A tyrosine on a strand of the tail completion protein marks the site where this nanobody docks, with a helix and several loops nearby.

Target: MAERWAQMTTDVIKGVAARIYEIMDGHATIYTGEVPQGYEPPCFFIEVLNAATELIVGRRYLETVNLNVSYFAPERDDGTVDHMNLEEIGERLRCALEYIHAAGNLTSGTDISSAEGDGAIHVAVTYAVHTLVPREEIPLMETLTQTPSVKEGG

Starting nanobody: QVQLQESGGGLVQAGGSLRLSCAASGRNVDKYNFGWFRQAPGKEREFVAAISWNGSTIKYVDSVKGRFTISRDNSKNTVYLEMNSLKPEDTAVYYCGAFIVANVDTNSTDLIDYWGQGTQVTVSS

The two are predicted to dock like this:
Amino acid sequence: MAERWAQMTTDVIKGVAARIYEIMDGHATIYTGEVPQGYEPPCFFIEVLNAATELIVGRRYLETVNLNVSYFAPERDDGTVDHMNLEEIGERLRCALEYIHAAGNLTSGTDISSAEGDGAIHVAVTYAVHTLVPREEIPLMETLTQTPSVKEGG
Amino acid sequence: QVQLQESGGGLVQAGGSLRLSCAASGRNVDKYNFGWFRQAPGKEREFVAAISWNGSTIKYVDSVKGRFTISRDNSKNTVYLEMNSLKPEDTAVYYCGAFIVANVDTNSTDLIDYWGQGTQVTVSS
């Protein structure tokens, strides 16, 4: 269970990274996890804000990943923030992140929003993935829940 | 997609040197970050060195700093690992990896997009 959820988060991160790579035509430096010291714009940072798992029915789970993509633009010659570039890339991100491939599966992004802050544009998005847990890994309580929980009629 | 082929492995005595090569082919190979990883028998694959797509960022695991040098030649689409002062502990299969997410200090191999077949390095005492 825990190892599968860690892999799901990684698959979403890679799917987001691939979409950023596509919209930048491969000219993108993309980070996740620990923030490296001395990173140089232009660059993207993928941060997982929250991951959650919810039992839907039987052995089916809904796994949700809330994440943020930050884009840092090159400084203008005078050292000021290039707000036009931030807005342009932010708009492209909002469109691009509507769909990603996570582990080869087309996955839709929801609750997509963006905001500028601290010299960057930040785009938030949520992805939900349905998973099926193999029978040999299902706890006894879920088996009992399936039998007595035909409450979906009520 | 991207194919990676390592070469240059072999048997060497402790204190010796080897140069590994990773030939990359496929679409947009010059735009990937590359890394070297190694796997000793009975152990998990571990990070050794990485170089960014534009060459601006290079990182090493602490145990090889000062002994190993990673480089790339985009005219040949080839990544190198120059290995000096080799120790028996360096014995492993060495793998080349291509990746989009540039975190050179992550120990997670799950972020690697493409792997090579590996080349054996054996350091005898």
């Amino acid at each position: 269970m825990a190892e599968r959820w860690a892999q799901m988060t990684t698959d979403v991160i890679k799917g987001v990274a691939a979409r950023i790579y596509e919209i930048m035509d491969g000219h993108a430096t993309i980070y996740t996890g620990e923030v490296p010291q001395g990173y140089e714009p232009p660059c993207f940072f993928i941060e997982v804000l929250n991951a959650a798992t919810e039992l839907i029915v039987g052995r089916r789970y809904l796994e949700t990943v809330n994440l943020n993509v930050s884009y840092f633009a090159p400084e203008r010659d005078d050292g000021t923030v290039d707000h036009m570039n931030l807005e342009e890339i932010g708009e492209r991100l909002r469109c691009a992140l509507e769909y990603i491939h996570a582990a080869g599966n087309l996955t839709s992004g929801t609750d997509i929003s963006s905001a500028e802050g601290d010299g960057a544009i930040h785009v938030a998005v949520t992805y939900a993935v349905h998973t099926l847990v193999p029978r040999e890994e299902i706890p006894l309580m879920e088996t009992l829940t399936q039998t007595p929980s035909v409450k979906e009629g009520g | 997609q991207v194919q990676l082929q390592e070469s240059g492995g072999g048997l060497v005595q402790a204190g010796g040197s080897l140069r590994l090569s990773c030939a990359a082919s496929g679409r947009n190979v010059d735009k990937y970050n590359f890394g070297w990883f190694r796997q000793a028998p009975g152990k998990e694959r571990e990070f050794v060195a990485a170089i960014s797509w534009n060459g601006s960022t290079i990182k090493y695991v602490d145990s090889v700093k000062g002994r190993f040098t990673i480089s790339r030649d985009n005219s040949k689409n080839t990544v190198y690992l120059e290995m000096n002062s080799l120790k028996p502990e360096d014995t492993a299969v060495y793998y080349c990896g291509a990746f989009i997410v540039a975190n050179v200090d992550t120990n997670s191999t799950d972020l690697i997009d493409y792997w090579g077949q590996g080349t054996q390095v054996t350091v005898s005492s």

All structures and binding effects described here are computed, not measured. Residues are numbered sequentially along each chain, without an antibody scheme. Substitutions are always in the nanobody, and each variant is compared with the reference, the best design so far.

## Variant 1

What follows from changing lysine 31 to asparagine, tyrosine 32 to asparagine, asparagine 103 to histidine and aspartate 113 to tryptophan? In CDR1, Lys31 contacts target Tyr21 and Asp25–His27; in CDR3, Asn103 meets target Thr32.

Result: Predicted affinity is far lower. No reliable binding mode emerges, so the cause is unclear.

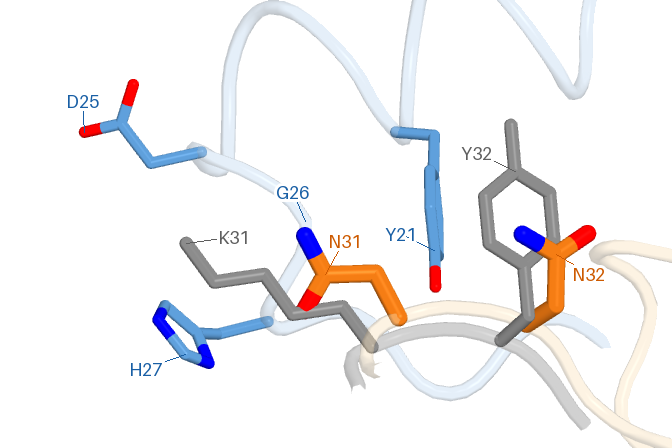
Lysine 31 and tyrosine 32 to asparagine, near target Tyr21 and Asp25, with old side chains gray, new ones orange and target residues blue. Here and below, any dashes link polar atoms that lie close in one sampled model; the discussion ignores those that don't recur across predictions.

## Variant 2

What about asparagine 103 to lysine, aspartate 105 to glycine and leucine 111 to glutamate? Leu111 rests against Thr10 and Lys14 of the target helix.

Result: This is a much poorer predicted binder, with uncertain placement. Losing the leucine's hydrophobic contact may contribute.

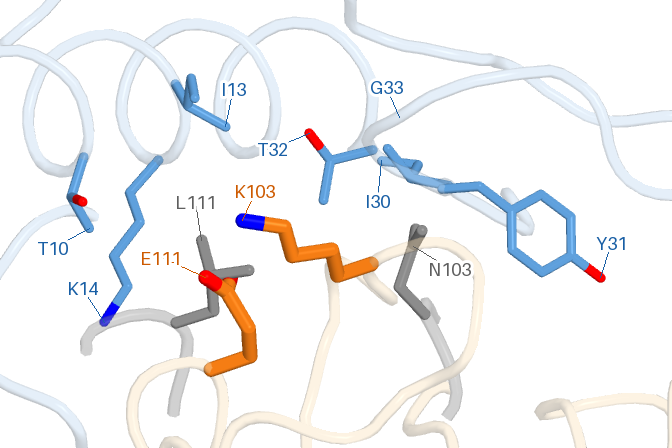
Asparagine 103 to lysine and leucine 111 to glutamate, near target Thr10, Lys14 and Thr32.

## Variant 3

How do tyrosine 32 to glutamine, alanine 102 to valine and isoleucine 112 to aspartate fare? Backbone hydrogen bonds link Ala102 to target Ile30 and Ile112 to target Lys14.

Result: Predicted affinity decreases sharply. The docking is doubtful, leaving no contacts to interpret.

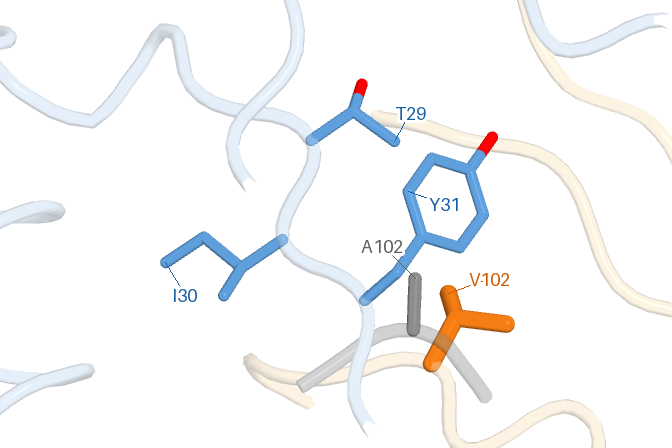
Alanine 102 to valine, beside target Thr29, Ile30 and Tyr31.

## Variant 4

What happens with lysine 31 to threonine, alanine 102 to histidine and leucine 111 to aspartate? These positions touch the target's Asp25 loop, strand and helix, respectively.

Result: The trio is predicted to destabilize the complex greatly, and no dependable arrangement appears. Disturbing three anchors together may be too much.

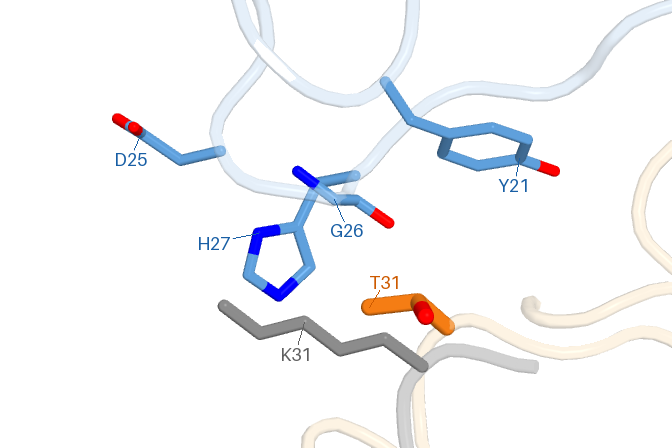
Lysine 31 to threonine, near target Tyr21 and Asp25–His27.

## Variant 5

What does isoleucine 112 to phenylalanine do alone? Ile112 bonds to target Lys14 through its backbone.

Result: Predicted affinity is essentially unchanged, and the starting design remains the reference. The bond persists, and the ring finds no target partner.

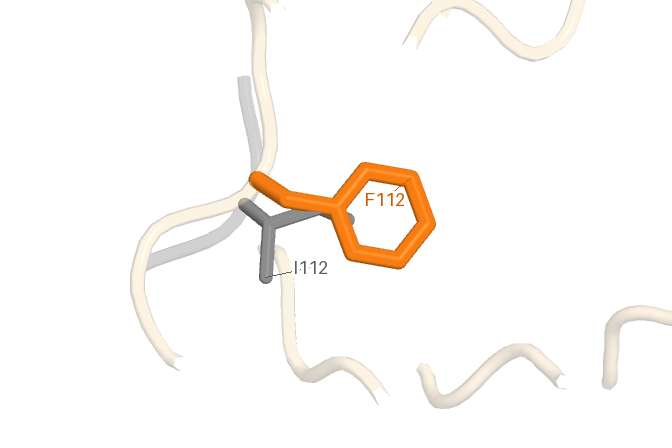
Isoleucine 112 to phenylalanine, with no target residue close enough to show.

## Variant 6

And isoleucine 112 to valine, at the same backbone link to target Lys14?

Result: Predicted affinity increases greatly, making this the reference. Val112 keeps that bond. Elsewhere, Asn28 and Asn107 gain hydrogen bonds to target Tyr21 and Thr32, and Ile100 reaches target Ala18, while Asn103 stops leaning on target Thr32. The effect seems indirect, since the valine's own contacts do not explain it.

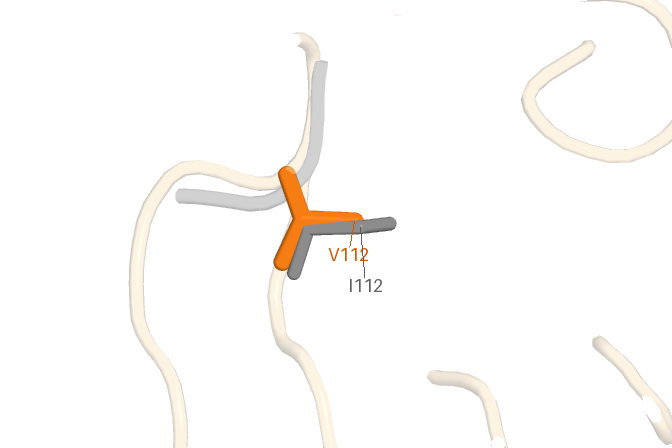
Isoleucine 112 to valine, with no target residue within drawing range.

## Variant 7

What comes of lysine 31 to arginine, alanine 102 to phenylalanine and asparagine 103 to aspartate? Lys31 now forms a salt bridge with target Asp25. Ala102 and Asn103 touch target Tyr31, and Asn103 bonds to the target backbone at Thr32 and Glu34.

Result: This is a better predicted binder and becomes the reference. Arg31 keeps the bridge and lies closer against Asp25. Phe102 pairs its backbone with both target Ile30 and Thr32, while Asp103 simply rests on Thr32. Thr57 gains a hydrogen bond to target Tyr31, though several Tyr21 contacts vanish. Extended backbone pairing may help, but the credit cannot be divided.

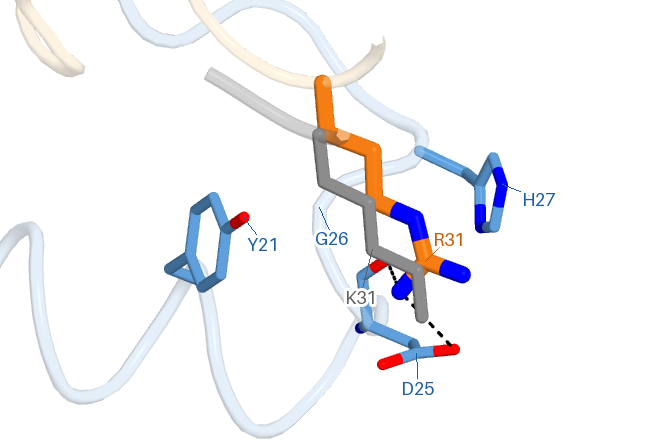
Lysine 31 to arginine, near target Tyr21 and Asp25–His27.

## Variant 8

How does the complex respond to arginine 31 to leucine, asparagine 33 to methionine, aspartate 110 to glutamine and aspartate 113 to glutamate? Arg31 and Asp113 form salt bridges with target Asp25 and Lys14; Asp110's backbone also bonds to Lys14.

Result: Predicted affinity is much lower. Both bridges disappear, which probably outweighs Gln110's new contacts with target Glu3–Trp5 and Thr10.

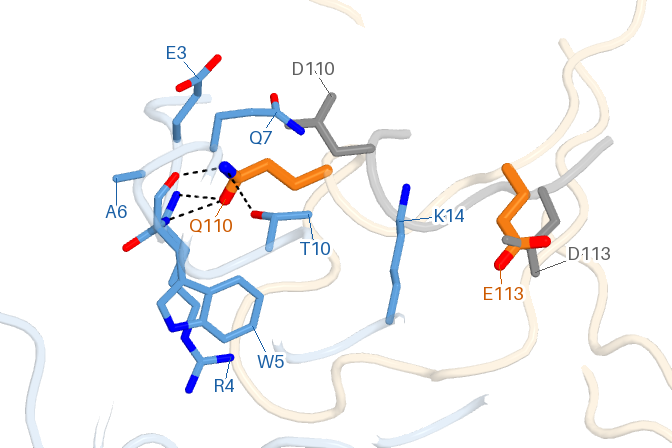
Aspartate 110 to glutamine and aspartate 113 to glutamate, near target Glu3–Gln7, Thr10 and Lys14.

## Variant 9

What of serine 52 to tyrosine, valine 101 to aspartate and aspartate 113 to serine? Val101 nestles against target Ile13 and Thr32, and Asp113 pairs with target Lys14.

Result: The variant is a far poorer predicted binder and cannot be placed reliably. Burying a charge beside Ile13 could be costly, as could losing the salt bridge.

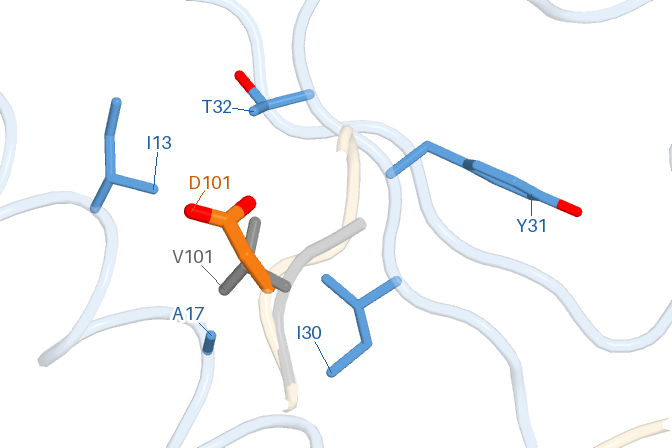
Valine 101 to aspartate, overlaid on the reference pose near target Ile13 and Thr32.

## Variant 10

What is the effect of asparagine 33 to tyrosine alone? Asn33 only grazes target Thr29.

Result: The substitution is predicted to destabilize the complex strongly. The ring merely brushes target Thr29–Tyr31, while Thr57 loses target Tyr31 and Trp53 loses target Ala28. Its bulk probably displaces CDR2.

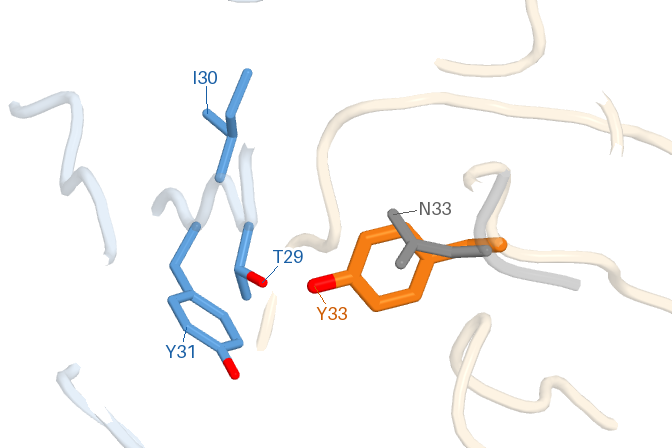
Asparagine 33 to tyrosine, beside target Thr29–Tyr31.

## Variant 11

Where do tryptophan 53 to asparagine, asparagine 54 to glycine, aspartate 103 to isoleucine and aspartate 110 to asparagine lead? Trp53, in CDR2, covers target His27–Thr29 and hydrogen-bonds to Thr29; Asp103 touches target Thr32.

Result: Predicted affinity decreases steeply. Asn53 keeps the bond but loses the broad packing, Ile103 has no steady partner, and Val104 loses its backbone bond to target Thr32. Both the missing ring and the looser strand pairing may matter.

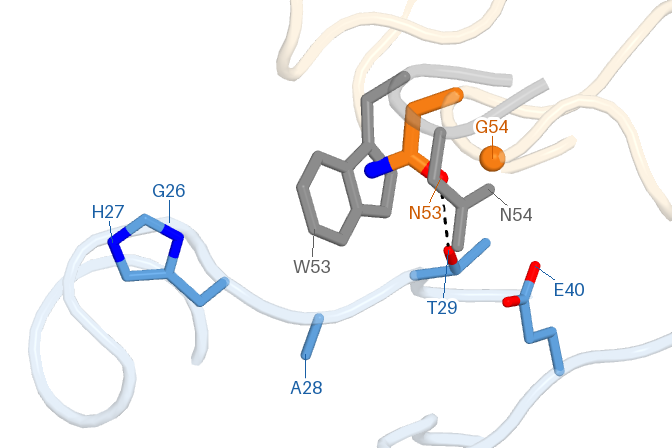
Tryptophan 53 to asparagine and asparagine 54 to glycine, near target His27–Thr29 and Glu40.

## Variant 12

What follows from tyrosine 32 to leucine, serine 52 to threonine, valine 104 to serine and valine 112 to isoleucine? Val104 touches target Tyr31 and Pro36 and pairs its backbone with target Thr32; the others make only glancing contacts.

Result: Predicted affinity is higher, and all four carry into the new reference. Thr52 settles against target Thr29, plausibly through its extra methyl. Ser104 keeps the pairing and adds a hydrogen bond to the backbone of target Glu34. Either gain may contribute. Leu32 and Ile112 remain peripheral, so valine at 112 appears dispensable here.

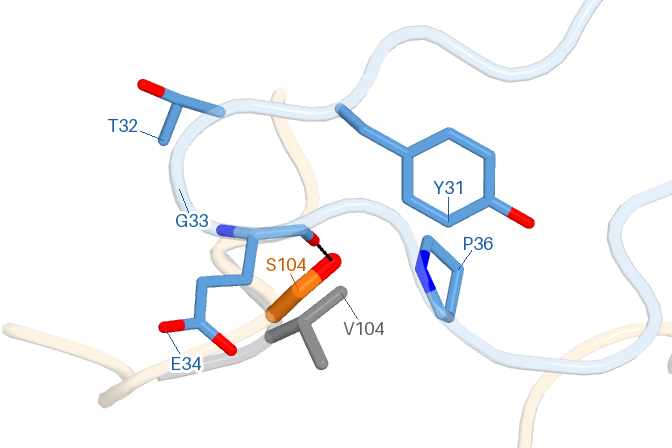
Valine 104 to serine, beside target Tyr31–Glu34 and Pro36.

## Variant 13

How about arginine 31 to lysine, threonine 52 to serine, aspartate 103 to serine and serine 104 to valine? These residues meet target Asp25, Thr29, Thr32 and Glu34, respectively.

Result: This is a much poorer predicted binder. Lys31 preserves the salt bridge, but the contacts with Thr29 and Thr32 loosen at 52 and 103, and Val104 lacks the bond to Glu34. Small losses probably add up.

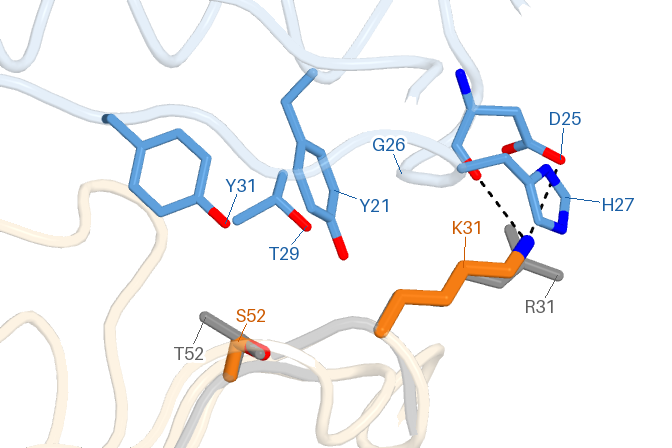
Arginine 31 to lysine and threonine 52 to serine, near target Asp25 and Thr29.

## Variant 14

What do asparagine 28 to aspartate, serine 56 to arginine, isoleucine 100 to tyrosine and serine 104 to lysine bring? Ser56 touches target Glu40, Ile100 touches target Tyr21, and Ser104 bonds to target Thr32 and Glu34.

Result: Predicted affinity is far lower, although Arg56 forms a salt bridge with Glu40. Lys104 loses both hydrogen bonds, Asp28 sits near the like-charged target Asp25, and Asp113 loses its bridge to target Lys14. Together these likely outweigh the gain.

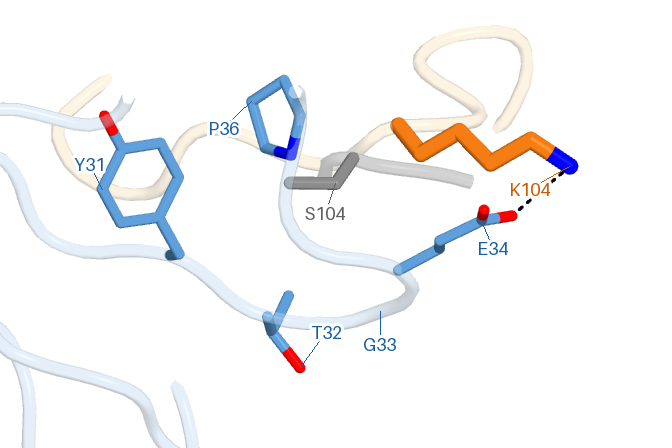
Serine 104 to lysine, beside target Tyr31–Glu34 and Pro36.

## Variant 15

What happens with phenylalanine 102 to arginine, serine 104 to leucine and leucine 111 to arginine? Phe102 and Ser104 pair with the target backbone, while Leu111 leans on target Thr10 and Lys14.

Result: The changes are predicted to destabilize the complex severely. The nanobody shifts, both backbone bonds to target Thr32 vanish, and Arg31 loses its salt bridge. Arg111 only skims Lys14, perhaps repelled by its charge.

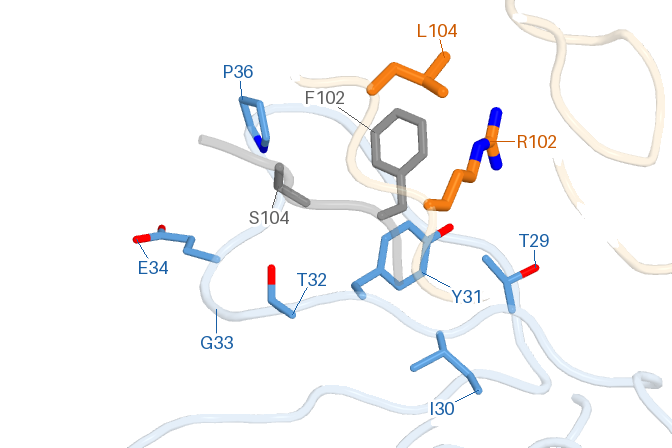
Phenylalanine 102 to arginine and serine 104 to leucine, along target Thr29–Glu34.

## Variant 16

How do arginine 31 to histidine, isoleucine 100 to tryptophan and phenylalanine 102 to glutamate compare? The original residues engage target Asp25, Tyr21 and Tyr31, respectively.

Result: Predicted affinity decreases drastically, with no trustworthy docking. Mostly neutral histidine would be a poor partner for Asp25, though the cause remains unresolved.

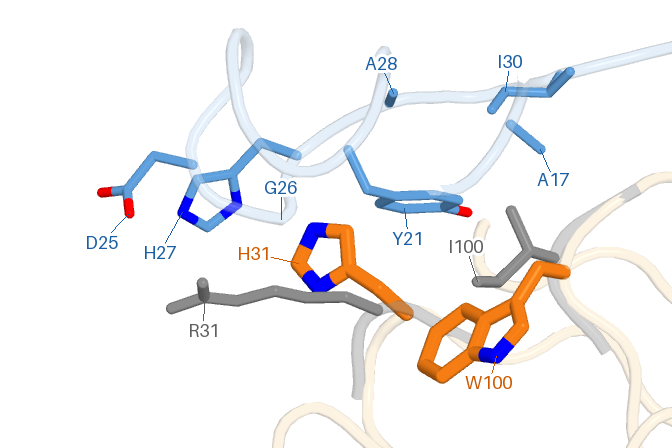
Arginine 31 to histidine and isoleucine 100 to tryptophan, near target Ala17, Tyr21 and Asp25.

## Variant 17

What does isoleucine 100 to valine do alone? Ile100 lies against target Tyr21.

Result: Predicted affinity is about the same, so the reference stays. Valine still reaches Tyr21, suggesting the extra carbon matters little, though Ser56 loses target Glu40.

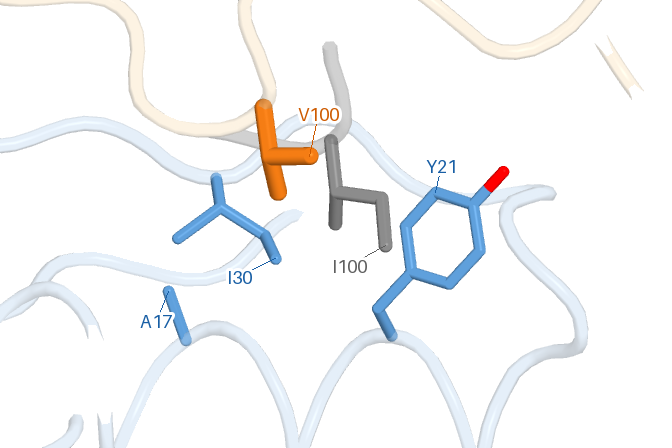
Isoleucine 100 to valine, near target Ala17, Tyr21 and Ile30.

## Variant 18

What comes of arginine 31 to tyrosine, tryptophan 53 to aspartate, aspartate 105 to leucine and isoleucine 112 to glutamate? Arg31 pairs with target Asp25, and Trp53 covers target His27–Thr29. Asp105 bonds to the backbone of target Glu34 despite their like charges.

Result: The variant is a far poorer predicted binder. The new tyrosine bonds to target His27 but cannot form the salt bridge, and Asp53 retains only Thr29. Leu105 removes the repulsion along with the hydrogen bond. The lost contacts probably dominate.

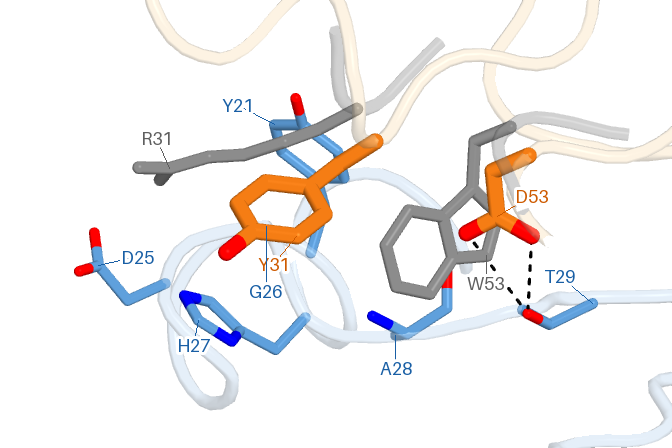
Arginine 31 to tyrosine and tryptophan 53 to aspartate, near target Asp25–Thr29.

## What the target favors

Variant 12 is the best design, with a confidently modelled interface and far higher predicted affinity than the start. It differs at Arg31, Leu32, Thr52, Phe102, Asp103 and Ser104.

Final nanobody: QVQLQESGGGLVQAGGSLRLSCAASGRNVDRLNFGWFRQAPGKEREFVAAITWNGSTIKYVDSVKGRFTISRDNSKNTVYLEMNSLKPEDTAVYYCGAFIVFDSDTNSTDLIDYWGQGTQVTVSS

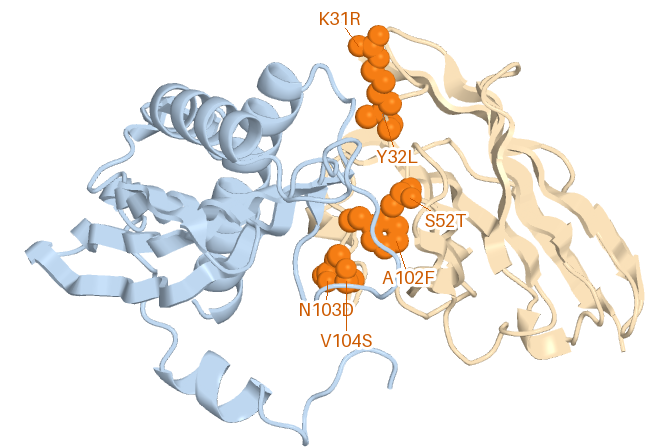
The final complex, with the target pale blue, the nanobody pale orange and changed side chains as orange spheres.

The predictions favor a CDR3 that pairs its backbone with target Ile30 and Thr32. Phenylalanine at 102 lies against target Tyr31, aspartate at 103 meets target Thr32, and a small hydroxyl-bearing residue at 104 suits the Glu34 loop. Aliphatic side chains fit at 100, 101 and 111, facing the target helix.

Around this core, the predictions favor a long positive side chain at 31 for target Asp25 and aspartate at 113 for target Lys14. In CDR2, they favor Trp53 across target His27–Thr29, Thr52 against Thr29 and Thr57 against target Tyr31. Position 112 accepts several hydrophobic residues and seems to act indirectly.

The clearest thing to avoid is tyrosine at 33. Charges at 101 or 111, long side chains at 104, small ones at 53 and loss of the positive charge at 31 also accompany poorer predicted binding, although each appears only alongside other substitutions.